How can a small protein cover a surface that mixes negative charge with exposed hydrocarbon? This site on a bacterial PIN domain-containing protein places aspartates and glutamates beside valines, isoleucines and a phenylalanine. Burying nonpolar groups is generally favorable, but taking water away from a carboxylate is costly unless another partner replaces it.

The target sequence is: MPDPHPLVLILDASCLLNLYATGRFGEILVVSLYRFAVADYVLDEEALFTLVRESFDGPLERAPVDLRPFIEDGLVEVMSVESTEEIATFVDLAIQIDDGEAITASLAAHRGCAVATDDRKARRVIAEQAPTVPLVSTLDLLSEWAEASQMSMSELKSVFAAMQTGASYVPGRRDPRFDWWVEVMQEEV

The starting design, a helical minibinder of 64 residues, is: NKEVIKAFPEYQALARRYDALVARGLSARARRLRHEILRQTRDVYKEIKAEELRRYRRLGLPPE

Folding the sequences together gives this model.
């Protein structure tokens, strides 16, 4: 196929759960400029469920994450750490950051991919130890999707609320898109 | 760090077991073993770094 070679973006567990919790994961994947990947370790060990309410004011309950449809459709690639070099980078990073973050960053560093992560410490450690790896945030991806899909502020608020409930997502105040989040969440409907 | 990983005796045995499972087409078992290999390698490396830090403290040196 003569298609361009879009940059592969490897999702850490948090970003994966954030996007999945929106209820719009498939839409986000289709319109994105990235090809998406996830480490098998993250799938198997970390990104296992989101939280849902079965009734108004009821308790939050676990709902399993199921990526099989997206993998089968070729929208998400599953990656595995394979080389001694990838293991070595993983263990160096795992001194400071969680296993899923370290595995994701090691794969990206050795395979020329970007990493999706919101964790401030993970972003700092990756910038220091793997500076060639581009970093992408949850809100970067949602901004791209919202623009491409011409989302109304009312629709976006619904999506952000679902993400906040399902994945406990709230952007940090230092997020470049923090003001956008606040503006959307203040939308009156 | 590559040299530490290769010298870890349990790693060589685990890597051989992984290769054997792959050769037999037992991909689900191989995948689970790969996760365990990663965790064990991480744990060994963390203990090496922790011991290095304890040594620096005993000598009054700043950690590296």
């Amino acid at each position: 196929m003569p298609d361009p070679h879009p940059l592969v973006l490897i999702l850490d567990a948090s970003c994966l759960l954030n996007l999945y919790a929106t209820g719009r994961f498939g839409e986000i994947l289709v319109v994105s400029l990235y090809r998406f990947a996830v480490a098998d370790y993250v799938l198997d060990e970390e990104a296992l469920f989101t939280l849902v309410r079965e009734s108004f004011d009821g308790p939050l309950e676990r709902a399993p994450v199921d990526l099989r449809p997206f993998i089968e459709d070729g929208l998400v690639e599953v990656m595995s750490v394979e080389s001694t070099e990838e293991i070595a980078t993983f263990v160096d990073l795992a001194i400071q950051i969680d296993d899923g973050e370290a595995i994701t960053a090691s794969l990206a560093a050795h395979r020329g991919c970007a990493v999706a992560t919101d964790d401030r410490k993970a972003r700092r450690v990756i910038a220091e130890q793997a500076p060639t790896v581009p970093l992408v945030s949850t809100l970067d991806l949602l901004s791209e999707w919202a623009e491409a899909s011409q989302m109304s502020m009312s629709e976006l608020k619904s999506v952000f609320a679902a993400m906040q409930t399902g994945a406990s997502y709230v952007p940090g105040r230092r997020d470049p898109r923090f003001d956008w989040w606040v503006e959307v969440m203040q939308e009156e409907v | 760090n590559k040299e530490v990983i290769k010298a870890f005796p349990e790693y060589q045995a685990l890597a051989r077991r992984y290769d054997a499972l792959v050769a037999r087409g037992l991909s689900a078992r191989a995948r689970r073993l790969r996760h365990e290999i990663l965790r064990q390698t991480r744990d060994v490396y963390k203990e090496i770094k922790a011991e290095e830090l304890r040594r620096y403290r005993r000598l009054g040196l700043p950690p590296e």

At the start, the binder's third helix supplies most of the interface, reaching from target Asp40, Asp44 and Glu45 across Phe90 and Val91 to Asp92 and Asp99. Its first two helices meet the target around Ile87. Each variant is compared with the baseline, the best design up to that point. All structures, and every gain, loss or lack of effect, are computed estimates rather than measurements.

What happens when binder Glu47, in the third helix, changes to Arg?

Result: Computed binding goes up, and Arg47 enters the baseline. Neither side chain keeps a steady contact with the target, and binder Thr41 loses its contact with target Val91, so contacts do not explain the gain. Replacing a negative charge with a positive one may suit the acidic site at a distance.

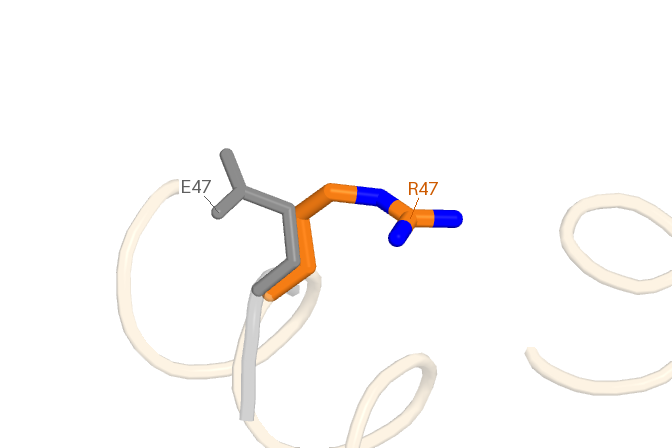
Glu47 to Arg is shown with the old side chain gray and the new one orange; target residues, blue in close-ups, are too distant to appear here. Here and below, any dashes link polar atoms that lie close in one sampled model; the text follows the consensus of the predictions, so the two can differ.

How does the design fare with His35 to Leu, also in the third helix?

Result: The change is predicted to be severely damaging and is discarded. His35 nestles against target Asp40, Tyr41, Asp44 and Glu45 and forms a hydrogen bond with Asp44. With Leu, the binder cannot be placed reliably on the target. A likely reason is that pure hydrocarbon offers these carboxylates no polar partner.

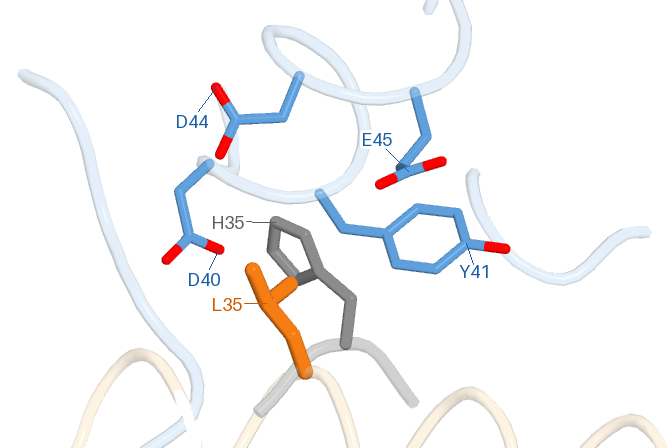
His35 to Leu is shown with target Asp40, Tyr41, Asp44 and Glu45.

Farther along that helix, what does Lys46 to Arg do?

Result: Computed binding is about the same, so Lys46 stays. Both residues hydrogen-bond to the backbone of target Ala94, which may be why they are interchangeable. Arg gives up the lysine's contact with target Ile95, while binder Thr41 regains its contact with target Val91.

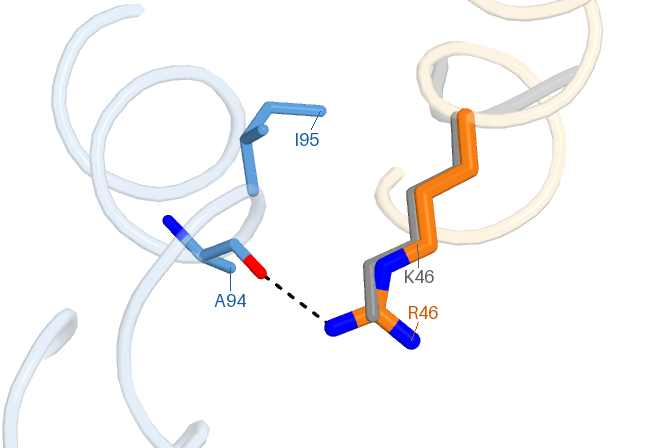
Lys46 to Arg appears beside target Ala94 and Ile95.

What follows from changing the neighboring binder residue, Tyr45, to Glu?

Result: Computed binding goes down sharply, and Tyr45 is retained. Its ring lies against target Val91 and Ile95, and its hydroxyl forms a hydrogen bond with Asp92. The variant has no dependable modelled position on the target. Glu probably covers the nonpolar residues poorly while bringing a like charge toward Asp92.

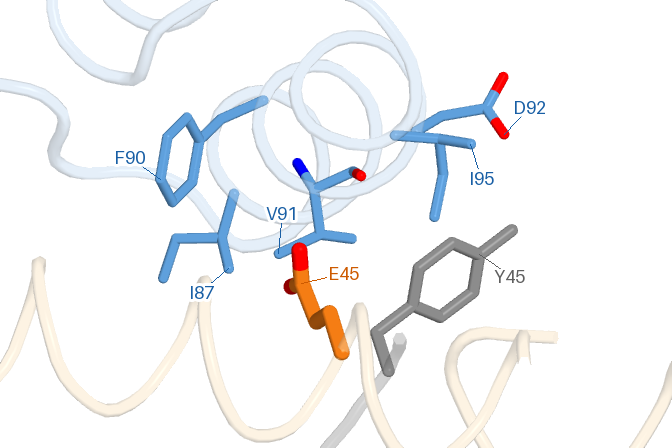
Tyr45 to Glu, overlaid on the earlier design's pose, is shown with target Ile87, Phe90, Val91, Asp92 and Ile95.

What is the effect of Arg34 to Phe in the binder's third helix?

Result: This is predicted to be highly damaging, and the baseline stands. Arg34 only grazes target Val81, Glu82 and Ile87, yet with Phe no convincing complex emerges. Such light contacts do not account for the loss, although removing a positive charge near an acidic surface could contribute.

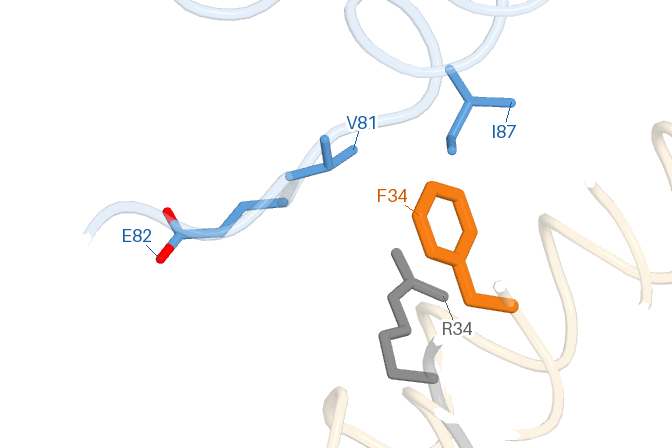
Arg34 to Phe is drawn with target Val81, Glu82 and Ile87.

In the binder's first helix, how does Lys6 to Phe fare?

Result: The change is predicted to be advantageous, and Phe6 joins Arg47 in the baseline. Lys6 touches target Thr84 in the starting design but has no lasting contact once Arg47 is present. Phe rests against target Ala88, whose methyl group suits a nonpolar ring. Binder Lys2 also gains a salt bridge to target Asp92, and binder Tyr18 now meets target Val81 and hydrogen-bonds to its backbone. The benefit may therefore extend beyond the ring itself.

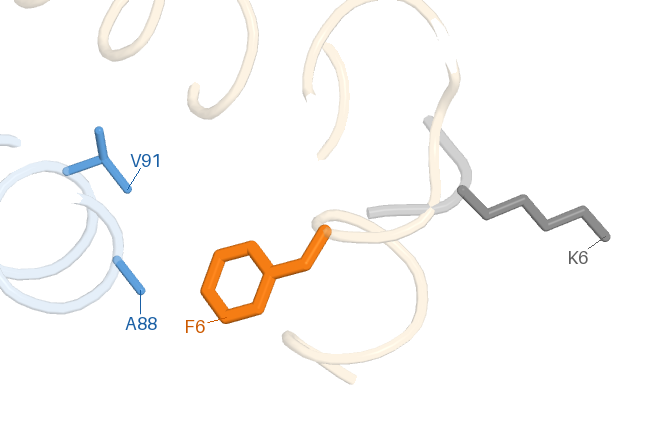
Lys6 to Phe is shown with target Ala88 and Val91, the old binder overlaid on the new pose.

Back in the third helix, what comes of Arg42 to Tyr?

Result: Computed binding goes down steeply, so Arg42 remains. It lies along target Phe90 and Ala94 and forms a salt bridge with Asp99. With Tyr, the binder's placement becomes uncertain. Arginine's long stem and charged tip seem to match this mixed patch in a way that a neutral ring cannot.

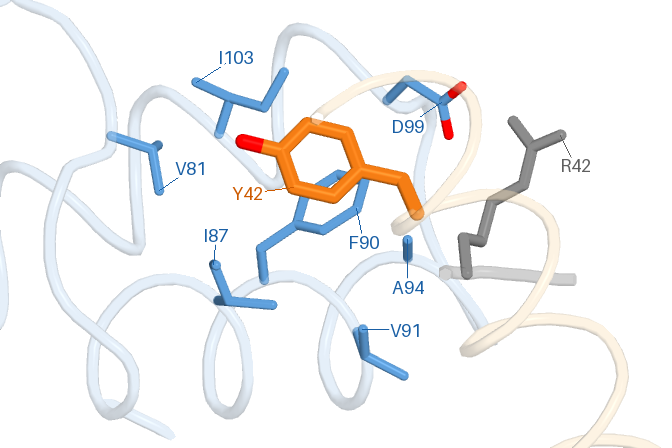
Arg42 to Tyr appears among target residues including Phe90, Val91, Ala94 and Asp99.

What happens with Tyr18 to Ala in the binder's second helix?

Result: The change is predicted to be very damaging and is dropped. Tyr18 contacts target Val81 and Ile87 and hydrogen-bonds to the Val81 backbone, whereas Ala makes no consistent contact. Elsewhere, binder Val22 leaves target Glu82, and binder Arg34 loses the salt bridge it makes to target Asp40 in this baseline. Binder Phe6 shifts from target Ala88 to Thr84, and binder Arg31 comes against target Asp40. These scattered effects suggest that Tyr18 helps seat the whole binder.

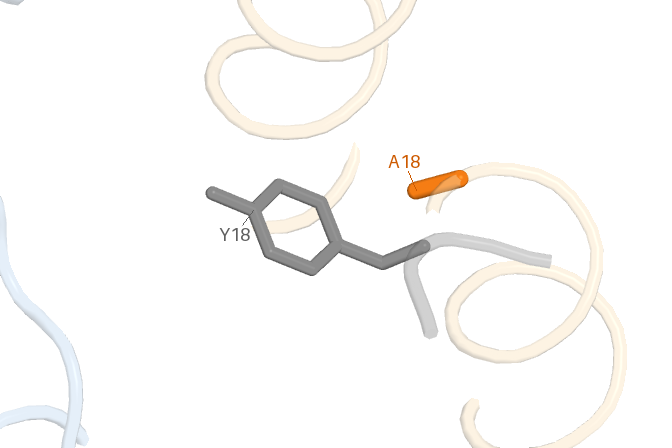
Tyr18 to Ala is shown with the old binder overlaid on the new pose and no target residue near enough to draw.

How does the design respond to Arg32 to Asn in the third helix?

Result: Asn is predicted to be tolerated, without a gain, and is not carried forward. Neither residue engages the target steadily, so not every positive charge on this helix appears to matter.

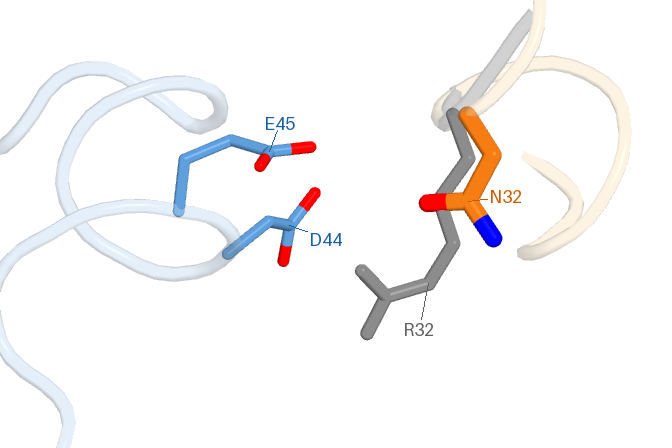
Arg32 to Asn is drawn with target Asp44 and Glu45.

What does Ala15 to Val do in the binder's second helix?

Result: Computed binding goes up, and the baseline now carries Phe6, Val15 and Arg47. Ala15 has no persistent target contact, but Val reaches target Ile87. Its extra methyl groups plausibly fill a small gap beside that nonpolar side chain.

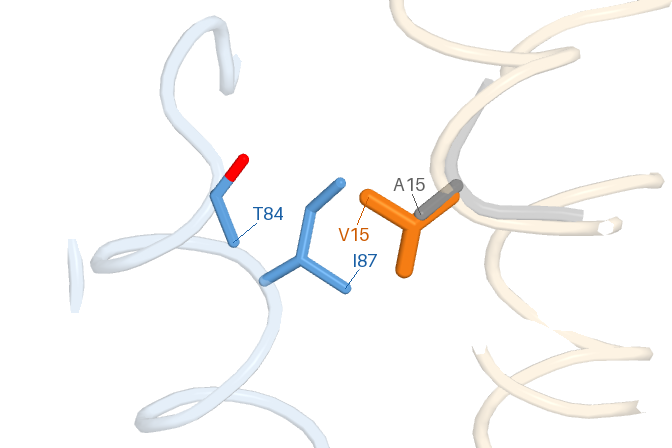
Ala15 to Val appears with target Thr84 and Ile87.

What is the outcome of changing binder Tyr45 to Phe?

Result: Computed binding goes down by a large margin, and Tyr45 is kept. Phe still touches target Val91 and Ile95 but, lacking the hydroxyl, loses the hydrogen bond to Asp92. Binder Val15 and Tyr18 part from target Ile87 and Val81, respectively, while binder Lys2 gains contact with target Ala88 and Val91, and binder Phe6 with target Thr84. Together with the Glu variant, this suggests that the position needs both a ring and a hydrogen-bond donor.

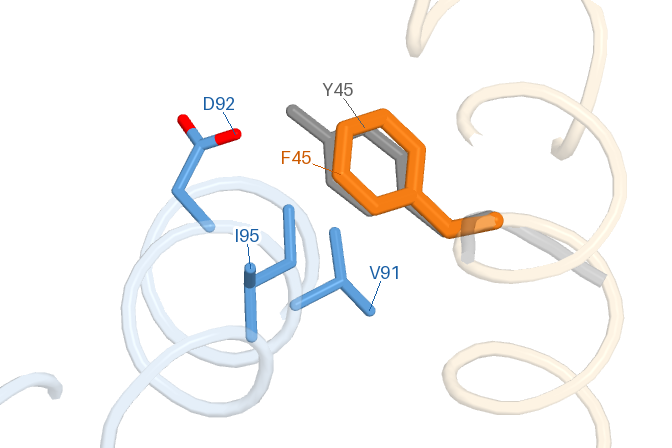
Tyr45 to Phe is shown with target Val91, Asp92 and Ile95.

One helical turn earlier, how does Thr41 to Leu compare?

Result: Computed binding holds roughly level, and Thr41 stays. In this baseline Thr sits against target Val91, whereas Leu only brushes Ile87 and Val91, and binder Val15 loses its contact with target Ile87. The larger side chain apparently brings no closer fit.

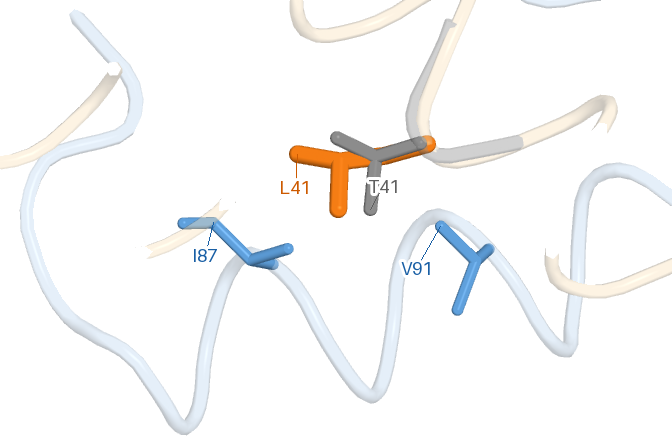
Thr41 to Leu is drawn beside target Ile87 and Val91.

What about Ile37 to Thr, in the same binder helix?

Result: The change is predicted to be tolerated, with no advantage, and the baseline is unchanged. Neither residue has a stable target contact, which fits the lack of effect.

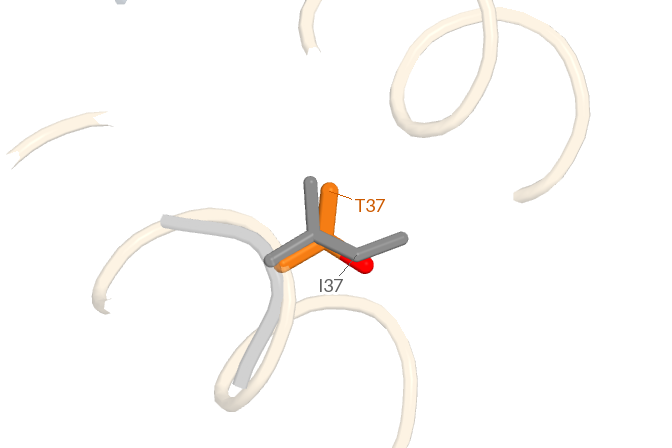
Ile37 to Thr is shown with no target residue close enough to draw.

How does Asp19 to Glu in the second helix affect the design?

Result: Computed binding scarcely moves, so Asp19 remains. Asp skims target Glu82 and Thr84, and Glu skims only Thr84. Keeping the same charge at the rim of the interface probably alters little.

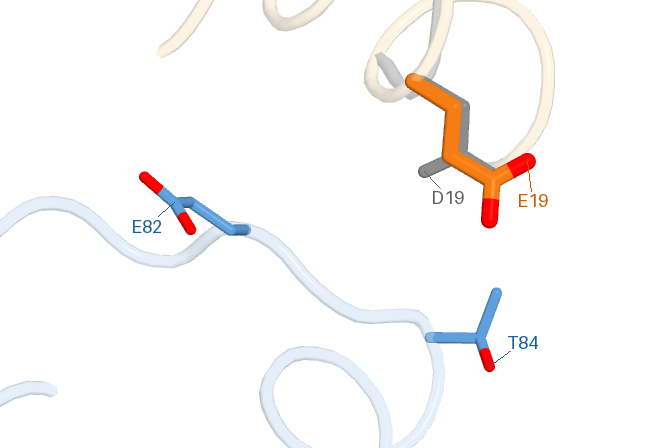
Asp19 to Glu appears with target Glu82 and Thr84.

What happens when Pro62, in a loop near the binder's C terminus, changes to Ser?

Result: The predicted effect is neutral, and Pro62 is kept. Neither residue maintains contact with the target, so any added flexibility seems unimportant to the interface.

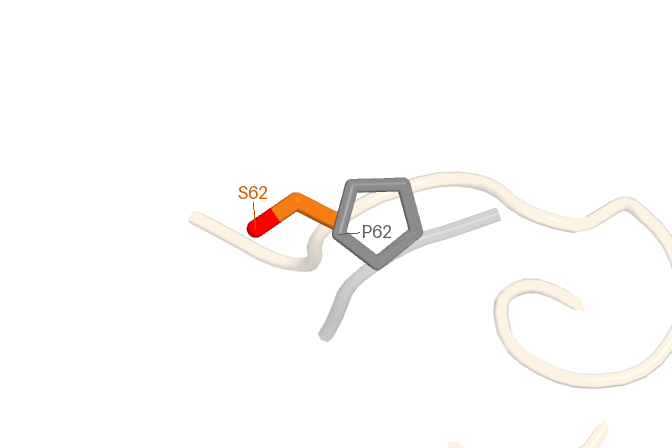
Pro62 to Ser is shown without target residues, as none lies close enough.

The best design overall combines Lys6 to Phe, Ala15 to Val and Glu47 to Arg. Its computed binding is far above that of the starting design, and its interface is predicted with confidence.

Its sequence is: NKEVIFAFPEYQALVRRYDALVARGLSARARRLRHEILRQTRDVYKRIKAEELRRYRRLGLPPE

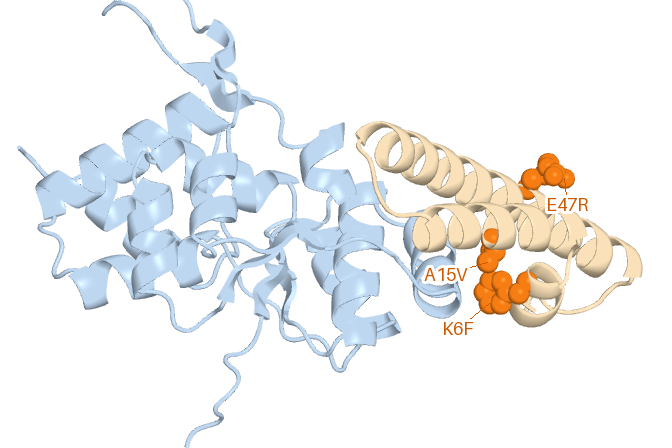
The final complex is shown with the target pale blue, the binder pale orange and the side chains that differ from the start as orange spheres.

The predictions favor a binder that gives this target's carboxylates polar partners while covering the nonpolar surface between them. On the binder's third helix, that means His35 hydrogen-bonding to target Asp44, Arg42 crossing target Phe90 to reach Asp99, and Tyr45 covering target Val91 and Ile95 with its hydroxyl at Asp92. Arg34, paired with target Asp40 in the final model, is also preferred to Phe. Binder Lys2, Arg31 and Arg39 add salt bridges, and Leu38 covers target Val81 and Phe90, though no variant tests them.

On the first two helices, the predictions favor nonpolar side chains large enough to reach the target: Phe6 at target Ala88, Val15 at target Ile87, and the ring of Tyr18, a residue that also hydrogen-bonds to the backbone of target Val81. Arg is preferred to Glu at binder position 47, perhaps for its charge, while the changes tried at 19, 32, 37, 41, 46 and 62 matter little. The changes to avoid, by these predictions, are putting hydrocarbon or neutral rings in place of the partners of the target's acids, shortening binder Tyr18, and making position 45 acidic or stripping it of its hydroxyl.